Designing a nanobody against a bacterial CopG-domain protein

The target is a bacterial protein containing a ribbon-helix-helix CopG domain. The site combines helices and loops, offering both charged side chains and exposed backbone.

Target sequence: MQVTLYYNDEDQYLLELVDELAERERKSRSAVIMCILEEHFERGKRLGEILVDMRAITPQDVQEALVEQSSSSGNGPRRLGEILVARGCVRDETVRRALVVQGRYCRG

Starting nanobody: QLQLVESGGGLVQAGGSMRLSCAASGSIDNYSDGWHRQAPGKQRELVAAINDGGTYYDDSVKGRFTISRDNTKNTVYLQMNSLKVEDTAVYYCARRSYSSPLKGYWGQGTQVTVSS

Predicted starting complex, target first:
Amino acid sequence: MQVTLYYNDEDQYLLELVDELAERERKSRSAVIMCILEEHFERGKRLGEILVDMRAITPQDVQEALVEQSSSSGNGPRRLGEILVARGCVRDETVRRALVVQGRYCRG
Amino acid sequence: QLQLVESGGGLVQAGGSMRLSCAASGSIDNYSDGWHRQAPGKQRELVAAINDGGTYYDDSVKGRFTISRDNTKNTVYLQMNSLKVEDTAVYYCARRSYSSPLKGYWGQGTQVTVSS
């Protein structure tokens, strides 16, 4: 899958900075841009927010699962991802992917 | 296009039983099925769900309701036993694709009324 970016002279320096980072980290230009975008949009987010950004679930799905999580007592561990999977909103593999994304950007 | 049609609702005495059916016409890949209900003046709530990994039930119906699926008939069922007045609602079936989760398919609903 490809996209074309158009930019003006005022923006050229950003692409130069991307290329410098790509050389330093031995990554492609595309890999650096995608890392920057993911960090910008997912840094510090909770699991439910990341899953909504990924288009895996809706904000309503998160709200209902959080209500269920908070109203449960004595029924064992009730993690948000487990509730979402049980309710049929998302597959376990998608939750694991979102957790990897979250862990990448959670620590300061 | 996927269409869902519920049937089996009606009036029943408290303590009674009722079976709802949801016939799907059309198909989608990688989906979960659910039964939802909406009582007057309340928000729609998930009652039960079924997918390849198992079944889910809301605590208010666990042990009384059973969701099942007949893939050869493309039909989802909700067996409701020991019905309570609080179970009175319009019941909707829904089918949801894991590949396009923002698009859900809903039936028109069937009224279930539990009299005391």

Numbering runs sequentially along each chain, without an antibody scheme. The site covers target M54 to D61, Q63, E64, E68, and A86 to R91. All structures and binding effects here come from computed models of the complex, with nothing measured. Each candidate is made from and compared with the parent, the best design so far.

Is binding to the target preserved in the S100L candidate?

Result: Yes, predicted binding is essentially preserved. Neither serine nor the greasier leucine makes a lasting target contact from this CDR3 position, which probably explains the indifference. The starting design remains the parent.

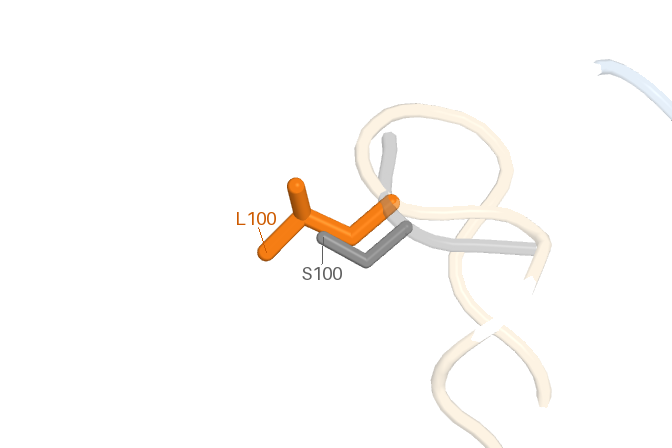
S100L, with the old side chain gray and the new one orange; target residues, blue in close-ups, are too distant to appear here. Here and below, any dashes link polar atoms that lie close in one sampled model; only those that persist from model to model count as bonds in the text.

Is the R96Q candidate worth pursuing for binding?

Result: No, it is predicted to bind far worse. The binder's R96, in CDR3, forms a salt bridge with target D61 and rests against target C89. Glutamine is shorter and neutral, so losing the charge pair is a likely cause. The candidate cannot be placed reliably on the target and is dropped.

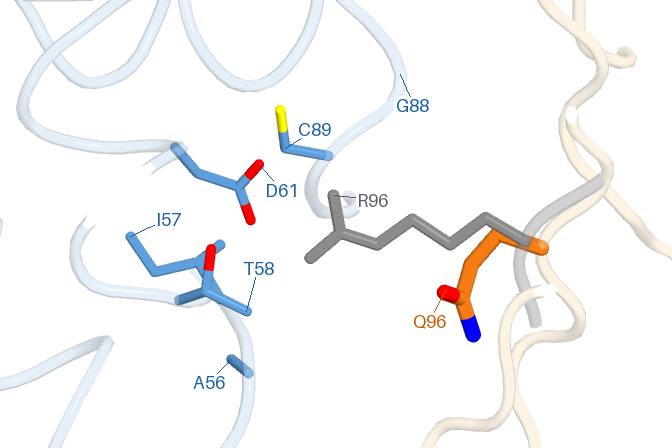
R96Q overlaid on the parent's pose, with target A56, I57, T58, D61, G88 and C89.

Do Y56V and R96G together make this nanobody a weaker binder?

Result: Yes, far weaker in the prediction. The binder's Y56, in CDR2, hydrogen-bonds to target E68 and R87 and lies against them and A86. Valine lacks its ring and hydroxyl, while glycine removes the side chain that pairs with target D61. Either loss could matter, no dependable pose emerges, and neither mutation is kept.

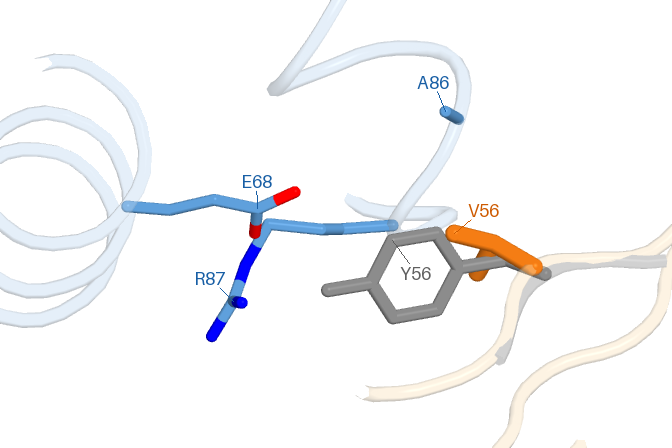
Y56V overlaid on the parent's pose, with target E68, A86 and R87.

Is binding preserved with R96Y?

Result: No, predicted binding is reduced, so arginine stays. Tyrosine offers bulk but no positive charge for target D61. Its placement is uncertain, but size alone seems a poor substitute for the salt bridge.

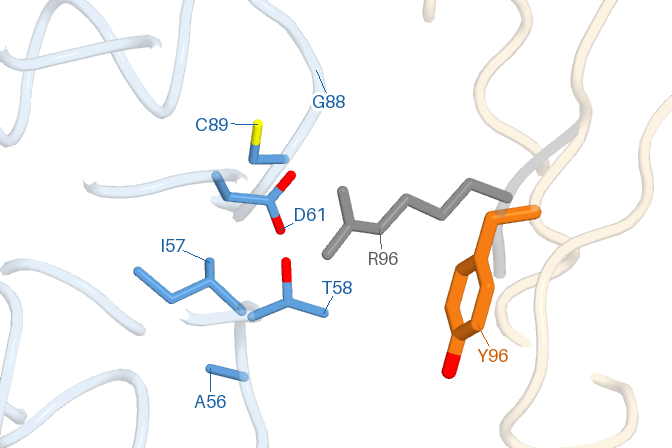
R96Y overlaid on the parent's pose, with nearby target residues including D61 and C89.

Is the candidate combining N30D and R96Y worth pursuing?

Result: No, it is expected to bind far worse and is set aside. The binder's N30, in CDR1, hydrogen-bonds to target R91. Aspartate adds a negative charge there, while tyrosine again removes the partner of target D61. Without a trustworthy pose, the contacts cannot explain why the pair fares worse than R96Y alone.

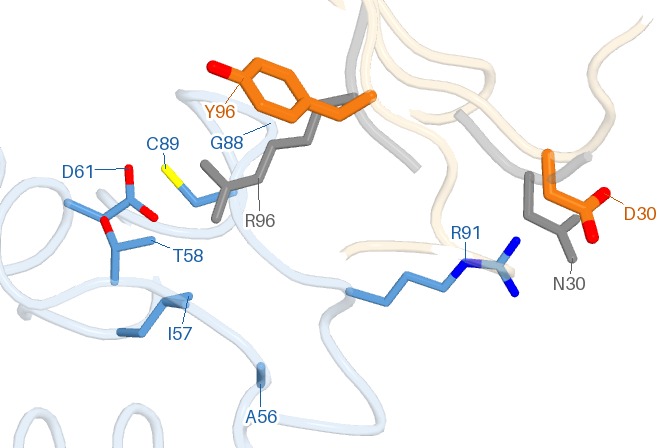
N30D and R96Y overlaid on the parent's pose, with target residues including D61, C89 and R91.

Does Y56V alone weaken binding?

Result: Yes, modelled binding is weaker, and tyrosine stays. The model settles on no clear arrangement, but a short, nonpolar valine probably cannot cover target E68, A86 and R87, and its side chain cannot hydrogen-bond.

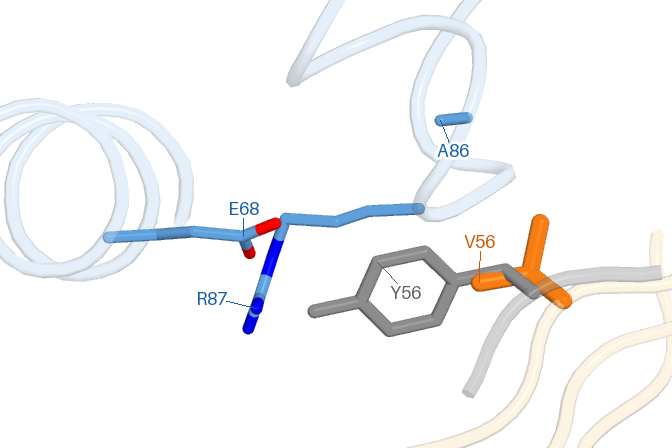
Y56V beside target E68, A86 and R87.

Is binding preserved when A49S is combined with Y98W?

Result: Yes, predicted binding is about the same. In the binder's CDR2, A49 only grazes target A86 and R87, whereas serine hydrogen-bonds to the R87 backbone. In CDR3, Y98 lies against target C89, V90 and R91, whereas tryptophan covers G88, V90 and R91.

Elsewhere, binder R96 gains a hydrogen bond to the target's C89 backbone and binder L102 meets target R55 and I57, but binder S32 loses its packing against target G88. The rearrangement brings no clear net gain, and the parent stands.

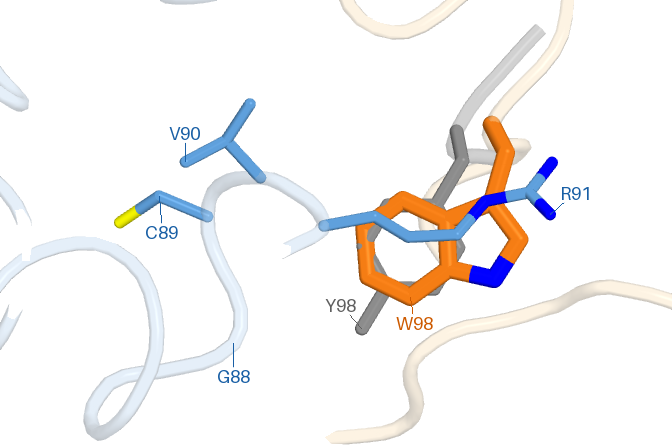
Y98W beside target G88, C89, V90 and R91.

Is the candidate carrying Y98T and P101F worth pursuing?

Result: No, its computed binding is far worse. Threonine removes the ring that lies along target C89 to R91. Phenylalanine replaces a proline that touches target A56 and may stiffen CDR3. Packing or loop shape could suffer, but the pose is unreliable and the effects cannot be separated. Both mutations are dropped.

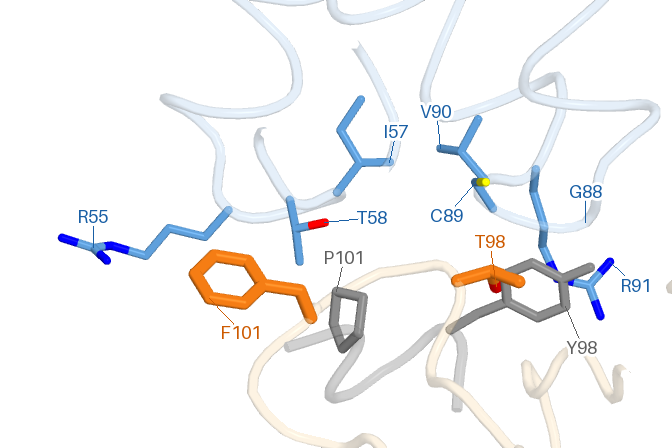
Y98T and P101F with target R55, I57, T58 and G88 to R91.

Does A49E make the nanobody a weaker binder?

Result: Yes, it is predicted to be far weaker, so alanine stays. That small side chain just brushes target A86 and R87. Glutamate may crowd the spot or bury a charge unfavorably, though no convincing complex is available to show it.

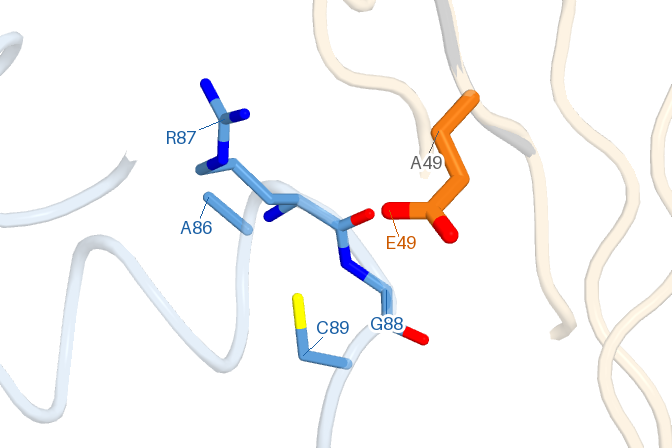
A49E overlaid on the parent's pose, with target A86, R87, G88 and C89.

Is binding preserved in the Y56R candidate?

Result: No, modelled binding is reduced, and the parent is unchanged. Arginine could in principle pair with target E68, but it gives up the aromatic ring and brings positive charge near target R87. With the pose unresolved, these remain possible reasons.

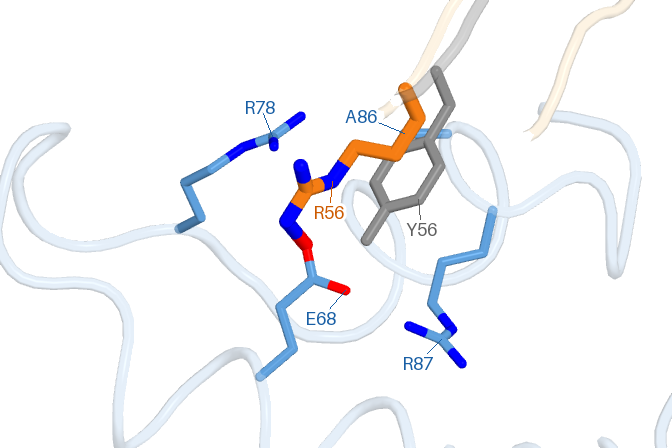
Y56R beside target E68, R78, A86 and R87.

Is N30D on its own worth pursuing?

Result: Yes, it is predicted to bind better and becomes the parent. Aspartate is about the size of asparagine, but its charge turns the hydrogen bond with target R91 into a salt bridge. Binder D52 now pairs with R91 too, and binder Y98 settles against target G88. A useful mutation can thus go unnoticed beside a harmful one such as R96Y.

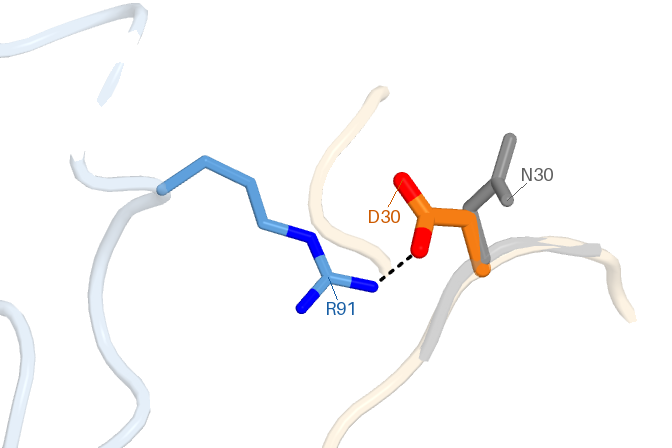
N30D beside target R91.

Do Y56W and P101I weaken this parent's binding?

Result: No, predicted binding is stronger, and both are carried forward. Tryptophan keeps the hydrogen bond to target E68 and the packing across E68, A86 and R87, though the hydrogen bond to R87 goes. Isoleucine trades proline's contact with target A56 for a glancing touch on R55. The broader ring may fit better, but neither mutation is tested alone, so the credit stays with the pair.

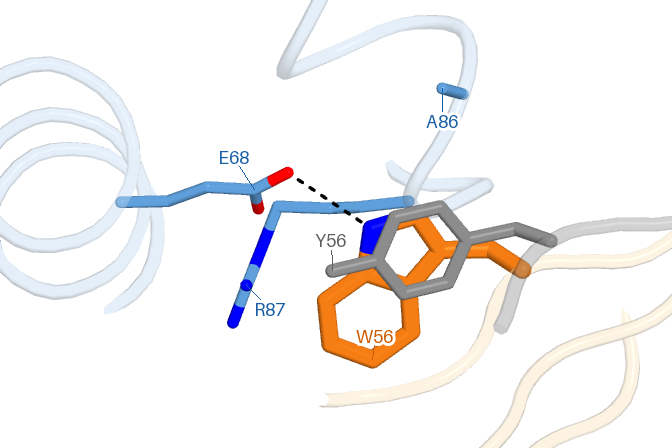
Y56W beside target E68, A86 and R87.

Is binding preserved when R96Y is made in this new parent?

Result: No, computed binding is greatly reduced, and arginine is retained. The candidate gives up the salt bridge to target D61 and has no well-defined pose. The gains elsewhere apparently cannot replace that pairing.

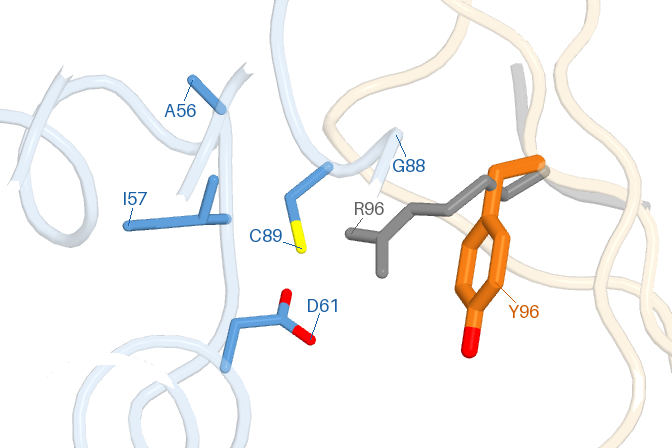
R96Y overlaid on the parent's pose, with target A56, I57, D61, G88 and C89.

Is the candidate with D52Q and S100A worth pursuing?

Result: No, it is expected to bind worse and is dropped. The binder's D52, in CDR2, forms a salt bridge with target R91, while neutral glutamine holds no stable contact. Binder position 100 makes no steady contact before or after and tolerated leucine earlier, so the lost charge is the likelier cause.

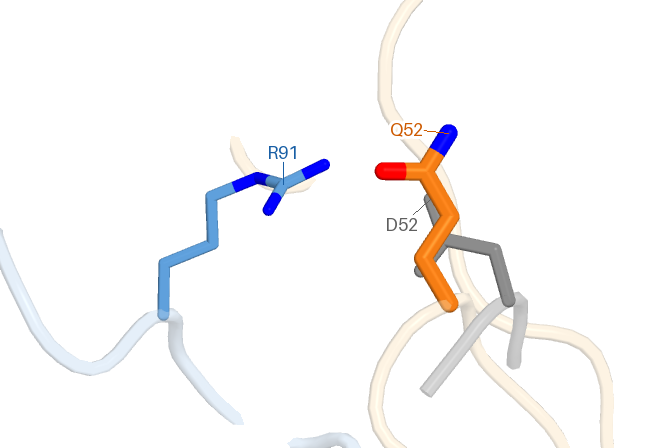
D52Q beside target R91.

Does G104I make the nanobody a weaker binder?

Result: No, a stronger one in the prediction, and it becomes the parent. Glycine at this CDR3 position has no persistent target contact, and isoleucine only skims target T58. However, binder R96 gains a hydrogen bond to the target's C89 backbone, the backbones of binder L102 and target R55 hydrogen-bond, and framework Q43 meets target Q60. Binder Y98 loses its packing against target C89. The benefit may be indirect, with isoleucine restraining a loop that glycine leaves flexible.

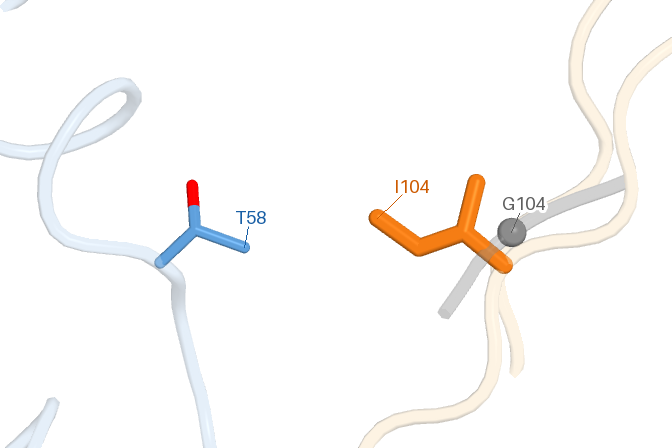
G104I beside target T58.

Is binding preserved in the D30T candidate?

Result: No, predicted binding is reduced, so aspartate stays. Neutral threonine makes no lasting contact, and target R91 loses its salt bridges to binder D30 and D52. Binder Y98 also loses its hydrogen bond and packing with target G88. Binder Y31 picks up contacts with target G88 and V90, but these apparently do not compensate.

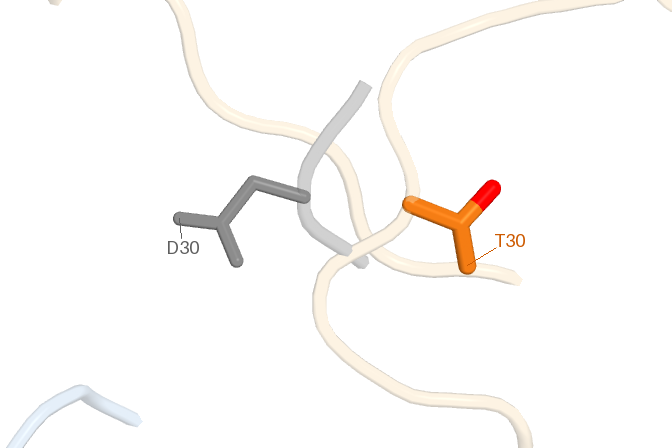
D30T with the parent overlaid on the candidate's pose, and no target residue near enough to draw.

The best design overall carries N30D, Y56W, P101I and G104I. It is predicted to bind far better than the start, with moderate confidence in its modelled interface.

Final sequence: QLQLVESGGGLVQAGGSMRLSCAASGSIDDYSDGWHRQAPGKQRELVAAINDGGTWYDDSVKGRFTISRDNTKNTVYLQMNSLKVEDTAVYYCARRSYSSILKIYWGQGTQVTVSS

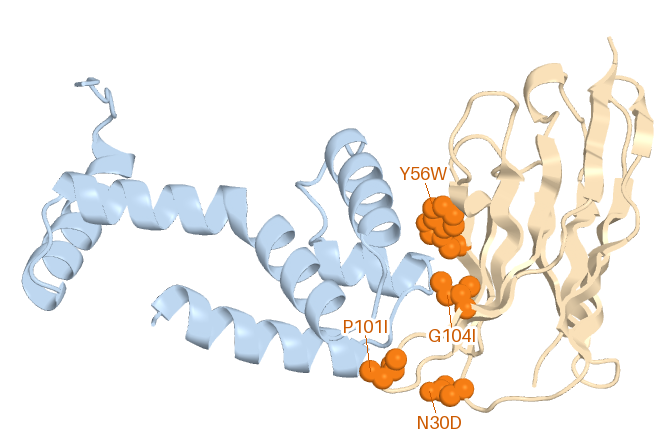
The final complex, with the target pale blue, the binder pale orange and side chains that differ from the start as orange spheres.

The predictions favor a binder that matches this target's charges: arginine at binder position 96 for target D61, and aspartates at 30 and 52 for target R91. They also favor an aromatic hydrogen-bond donor at binder position 56, lying across target E68, A86 and R87, and probably an aromatic ring at 98 along the target's G88 to R91 loop. Binder S32, R96, Y98 and L102 secure the target's loops through hydrogen bonds to their backbone.

Around this core, the models prefer a small side chain at binder position 49 and isoleucine over glycine at 104, while 100 appears to matter little. They argue against glutamate at 49, valine or arginine at 56, combining threonine at 98 with phenylalanine at 101, and removing the charges that face target D61 and R91.